Engineer: The target is large ribosomal subunit protein bL9: MKIILVKDVEKLGSTGDELEVKDGYARNYLIPKKIAVQSTEGALRMLEKRRRGEERKAKKLKQEHEQLAEKIKATSCTISMEVGEEDRLFGSVTSEMIAESLCAEGVEIDKKKIILEEPIKALGVYNVEIRLHPEVKTQARIWVVKK

The starting nanobody is: QVQLQESGGGLVQAGGSLRLSCAASGSIFSFTVAGWYRQAPGKEREFVAGIDGGDFGVYADSVKGRFTISRDNAKNTVYLQMNSLKPEDTAVYYCAVLNLENYGSFSFGSRRYDYWGQGTQVTVSS

A model of the two together, with the target as the first chain:
Amino acid sequence: MKIILVKDVEKLGSTGDELEVKDGYARNYLIPKKIAVQSTEGALRMLEKRRRGEERKAKKLKQEHEQLAEKIKATSCTISMEVGEEDRLFGSVTSEMIAESLCAEGVEIDKKKIILEEPIKALGVYNVEIRLHPEVKTQARIWVVKK
Amino acid sequence: QVQLQESGGGLVQAGGSLRLSCAASGSIFSFTVAGWYRQAPGKEREFVAGIDGGDFGVYADSVKGRFTISRDNAKNTVYLQMNSLKPEDTAVYYCAVLNLENYGSFSFGSRRYDYWGQGTQVTVSS
Repeated sequence: MKIILVKDVEKLGSTGDELEVKDGYARNYLIPKKIAVQSTEGALRMLEKRRRGEERKAKKLKQEHEQLAEKIKATSCTISMEVGEEDRLFGSVTSEMIAESLCAEGVEIDKKKIILEEPIKALGVYNVEIRLHPEVKTQARIWVVKK
Repeated sequence: QVQLQESGGGLVQAGGSLRLSCAASGSIFSFTVAGWYRQAPGKEREFVAGIDGGDFGVYADSVKGRFTISRDNAKNTVYLQMNSLKPEDTAVYYCAVLNLENYGSFSFGSRRYDYWGQGTQVTVSS
């Protein structure tokens, strides 16, 4: 019997693999346990329709992130910090503080999407990378100024 | 080579106003960030105001609400409108510009601007 795996199975195959197995194994274990479906013309058409639907959803999500990226690129924020000598901050500016500053400007993003290799420790103007999606990144302009 | 020329400084009574200008001359280039800095005698140079290409103005807390930065891209000029001046605003005011796209990010203390002006004296009397 030809089956299509809907779960990864060690030593048998990966999700989406079409395999030929003994009828008893398929009918009494793989199919009832929802590990596989019988490979029929109808099942193949349904899986292809599902795959195309998932691709359409992924493309729409990417486009939504591209729109947000343009809004972020047009946005500048100010963070006021206390400083010591030579414009060094007493603390640092973190991804959380940047996310909060962007939220105050009407841009809501998860702090985990902000790429900050090291905390900001000095006054300045910073183009901070934000990765909204594996294929969509942008920058926000962050002014760190003396309180 | 670009040169920056500040103008509009001078002597003014407390409560008065001045408008500083910073005009770029020489080879034409588009700057992304411009800033005004000031240095009083015996003190370190400090940030006053900054502006980016989107007309977003940023101010030090000591001047917020009294000073307004603006730019005229057609004239390649940056302005600082200073209102309600106080004696503690007395300093030499410098403008500076850079193309932030060439540097990515810029710490005020760790990198030089591409160009600095020579400075203009502002003196506020009581």

Analyst: Every structure and effect here is a computed prediction, with nothing measured in a lab.

Engineer: Numbering sequentially along each chain, what about the binder swaps G50V in CDR2 and L100F in CDR3?

Analyst: The starting design has no reliable placement on the target, so neither old residue has assignable contacts. The pair is expected to hurt. The variant's placement is also uncertain, and the start remains the current lead.

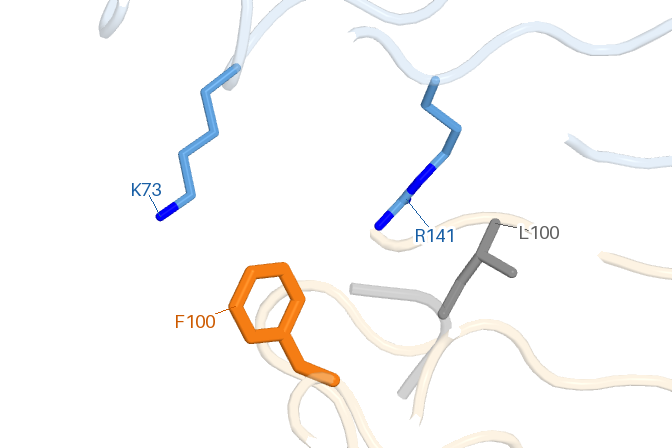
L100F with target K73 and R141, the old binder overlaid on the new pose, with the old side chain gray, the new one orange and target residues blue. These views use one predicted model apiece and draw its polar contacts as dashes; the description keeps to bonds found in a majority of the models.

Engineer: And F56T with V58Y, both in CDR2?

Analyst: These are expected to hurt too. They move an aromatic ring from one position to another, but without a dependable pose, contacts cannot explain the result.

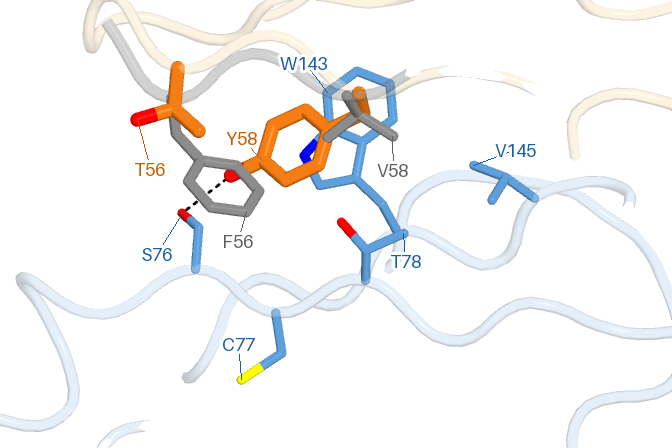
F56T and V58Y with target S76, C77, T78, W143 and V145.

Engineer: What if G50V comes with G104L in CDR3?

Analyst: That combination is predicted to hurt, and the pose stays unresolved. Replacing glycines adds bulk and restricts the backbone, either of which might be the cost.

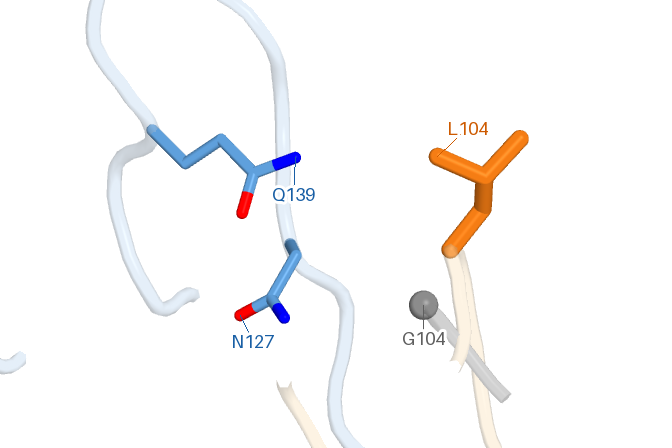
G104L with target N127 and Q139.

Engineer: How about V33F in CDR1 with S105I in CDR3?

Analyst: Together, these larger, hydrophobic side chains are expected to hurt. No trustworthy interface emerges to show why.

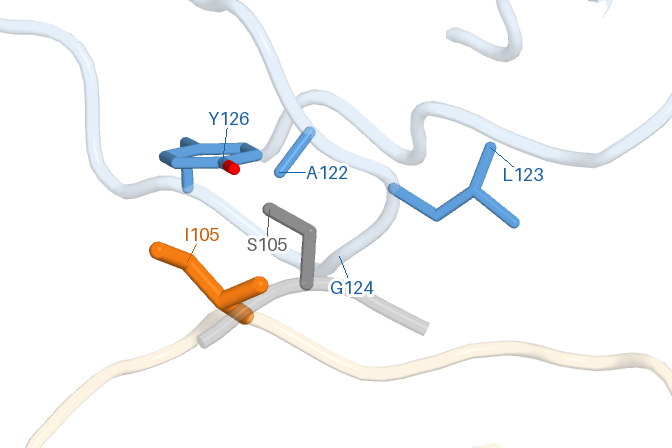
S105I with target A122, L123, G124 and Y126, the old binder overlaid on the new pose.

Engineer: T32Y in CDR1 with D52K in CDR2?

Analyst: This adds a ring and reverses a charge, and the expectation is that it hurts. The binder remains unplaced, and neither swap can be singled out.

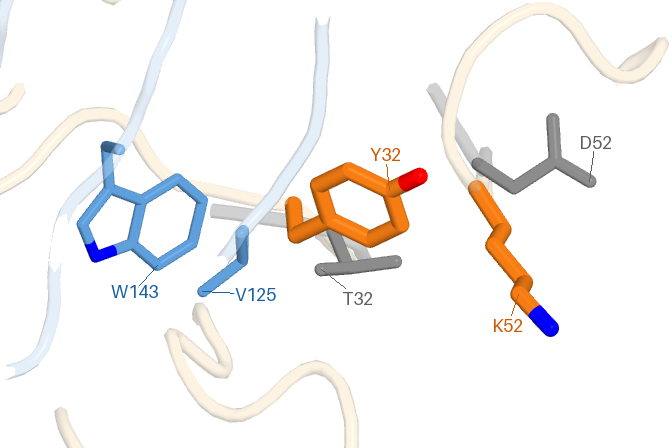
T32Y and D52K with target V125 and W143, the old binder overlaid on the new pose.

Engineer: What does D52L do alone?

Analyst: It is expected to hurt, again with no settled pose. Leucine is roughly aspartate's shape but nonpolar, so the carboxylate may matter.

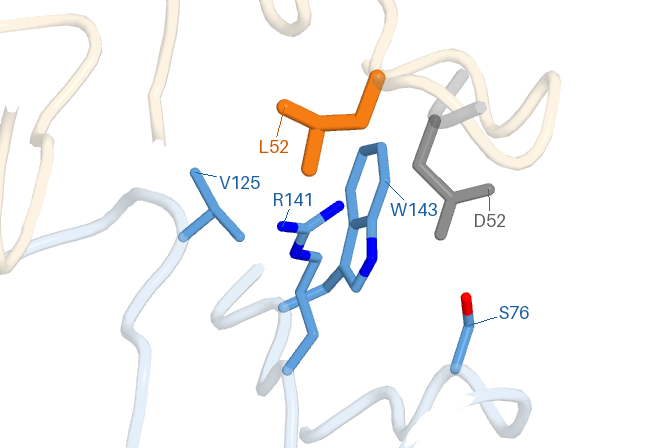
D52L with target S76, V125, R141 and W143.

Engineer: And F56E?

Analyst: Trading the ring for an acid is predicted to hurt. The placement is still doubtful, but both variants lacking binder F56 fare worse, hinting that its ring is useful.

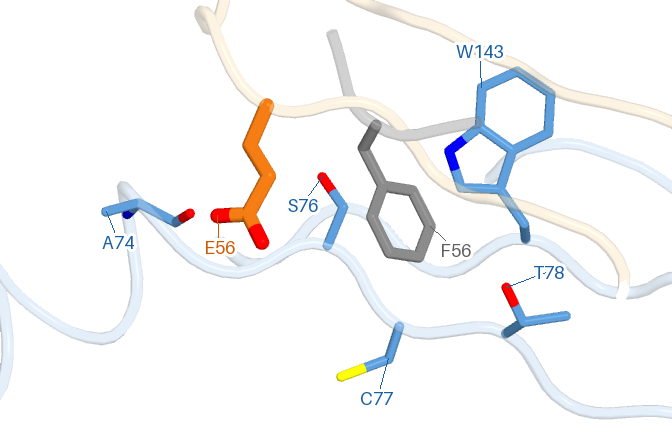
F56E with target A74, S76, C77, T78 and W143.

Engineer: What about I51M with V58I in CDR2?

Analyst: Both positions stay hydrophobic, yet the pair is expected to hurt. There are no credible contacts to account for it.

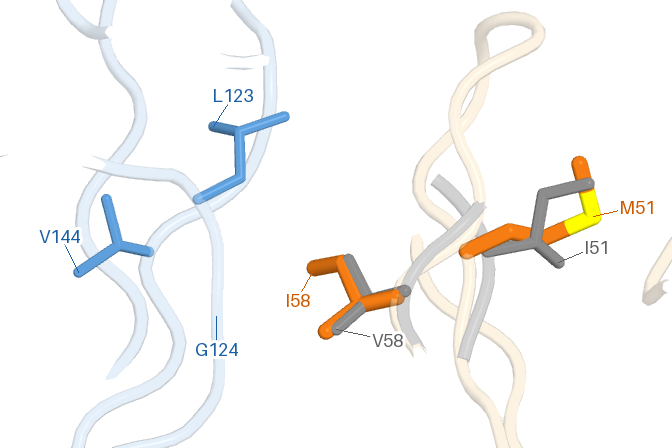
I51M and V58I with target L123, G124 and V144, the old binder overlaid on the new pose.

Engineer: D52N with V58S?

Analyst: These neutral, polar replacements are expected to hurt, and the pose is undetermined. Every variant that removes binder D52's negative charge falls behind, although V58S may contribute here.

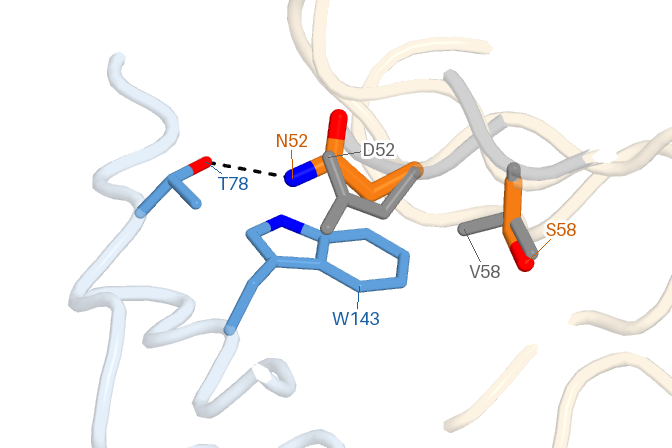
D52N and V58S with target T78 and W143, the old binder overlaid on the new pose.

Engineer: How about G54N in CDR2?

Analyst: Binder G54 has no assignable contacts in the starting design. The swap is expected to help greatly, and this variant becomes the current lead. The binder now has a defined pose, with N54 resting against target A74 and hydrogen bonding to that residue's backbone and to target S76. An amide can both donate and accept hydrogen bonds, so it plausibly anchors CDR2 where a target helix gives way to a strand.

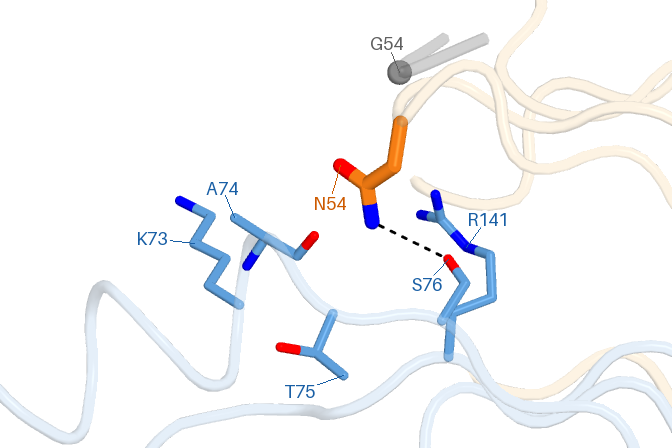
G54N with target K73, A74, T75, S76 and R141.

Engineer: On that lead, what do L100M and S107G in CDR3 do?

Analyst: Binder L100 lies against target V125 and N127, while S107 has no consistent partner. The pair is expected to help, so both swaps join the current lead. M100 keeps leucine's contacts and also reaches target Y126 and R141, while G107 grazes target V125 and Y126.

The loop rearranges too. Binder F108 takes over from F106 in a backbone hydrogen bond with target V125, giving up its packing against target L123 and G124, and binder S110 gains a hydrogen bond to target D87. Flexible methionine and glycine may let CDR3 realign along the target strand, but their contributions cannot be separated.

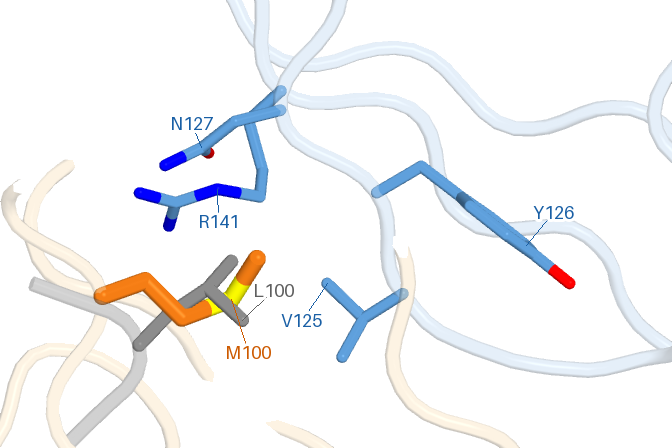
L100M with target V125, Y126, N127 and R141.

Engineer: And F106Y, also in CDR3?

Analyst: Binder F106 pairs its backbone with that of target N127. The swap is expected to make little difference, so the current lead keeps phenylalanine. Y106 only brushes target Y126 and N127. Its hydroxyl seems to offer no net benefit, and the contacts do not explain why the looser fit costs so little.

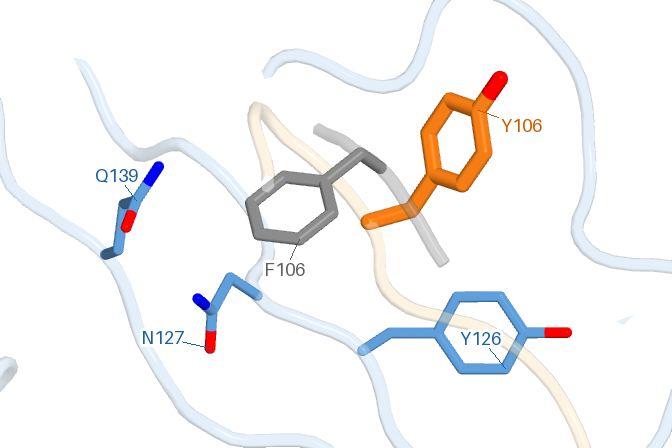
F106Y with target Y126, N127 and Q139.

Engineer: What about G53D in CDR2 with N102G in CDR3?

Analyst: Binder G53 makes only glancing contact with target R141, as N102 does with target N127 and Q139. The prediction is that these swaps help, and both enter the current lead. D53 forms a salt bridge with target R141, G102's backbone hydrogen bonds to target Q139, and binder S110 settles against target L123. The acid complements arginine's positive charge, and glycine may let the loop approach more closely. Either or both could supply the gain.

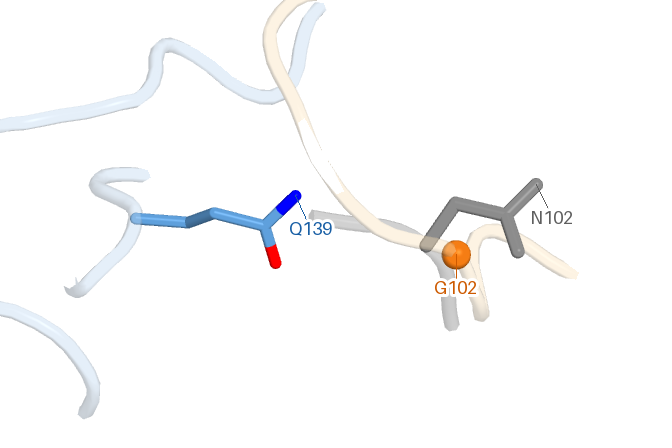
N102G with target Q139.

Engineer: What happens with D52E?

Analyst: In the current lead, binder D52 hydrogen bonds to target S76 and W143, sits against R141 and W143, and forms a salt bridge with R141. Lengthening it is expected to hurt badly, so the swap is dropped. E52 keeps those contacts, but binder D53 loses its salt bridge, and N54 loses its hydrogen bonds to the backbone of target K73 and A74. The extra methylene probably pushes these neighbours away from their partners.

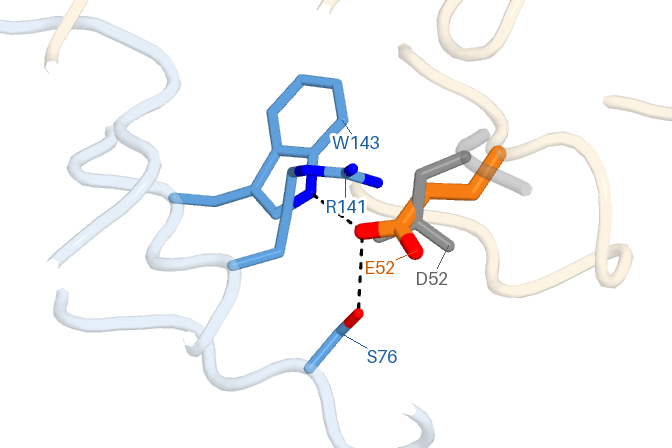
D52E with target S76, R141 and W143.

Engineer: And G50F with D53E?

Analyst: Binder G50 lightly touches target W143, and D53 pairs with target R141. This variant is expected to hurt severely, and the current lead stands. The binder no longer has a reliable placement. Phenylalanine may crowd target W143, which would fit the poorer results of both G50V variants, or the longer acid may disturb CDR2. Neither swap is tested alone.

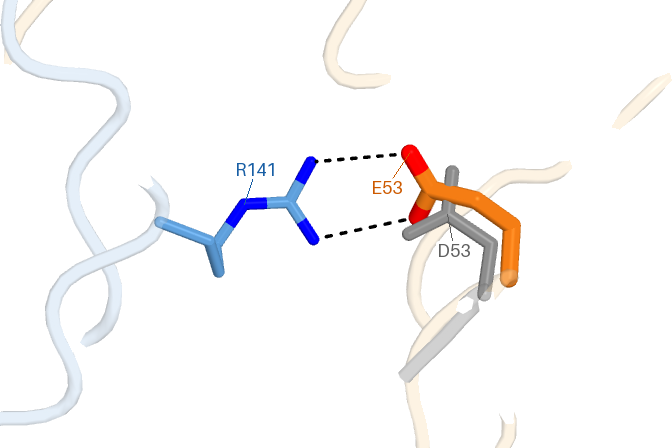
D53E with target R141.

Engineer: Which design comes out best overall?

Analyst: The one carrying G53D, G54N, L100M, N102G and S107G, which is predicted to be far better than the start and has a confidently modelled interface: QVQLQESGGGLVQAGGSLRLSCAASGSIFSFTVAGWYRQAPGKEREFVAGIDDNDFGVYADSVKGRFTISRDNAKNTVYLQMNSLKPEDTAVYYCAVLNMEGYGSFGFGSRRYDYWGQGTQVTVSS

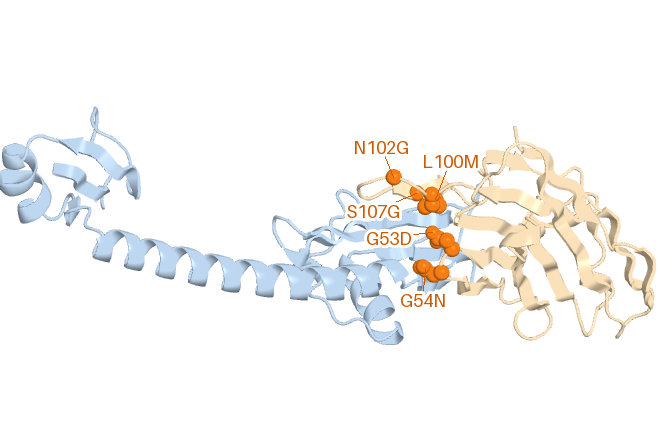
The whole final complex, with the target pale blue, the binder pale orange and side chains that differ from the start as orange spheres.

Engineer: What does this target want from a binder?

Analyst: The predictions favor short polar side chains in CDR2. Binder N54, the clearest single gain, hydrogen bonds to target S76 and the backbone of K73 and A74, while binder D52 and D53 both engage target R141. Beside them, target W143 is surrounded by hydrophobic binder residues: V33, F56, V58 and framework F47.

In CDR3, they favor a loop that offers its backbone for hydrogen bonding: binder M100 and F106 to target N127, F108 to target V125, S110 to target L123, and G102 and G104 to target Q139. Binder M100 also covers target V125 through N127. Polar side chains complete the interface, with binder S105 reaching the backbone of target I115 and E129, and binder S110 and R111 meeting target D87.

They disfavor removing or lengthening the acid at binder position 52, and losing the ring at 56. Bulk at 50 and changes at 58 also look unfavorable, though that evidence comes only from paired swaps. Around target R141, side-chain length appears to matter along with charge.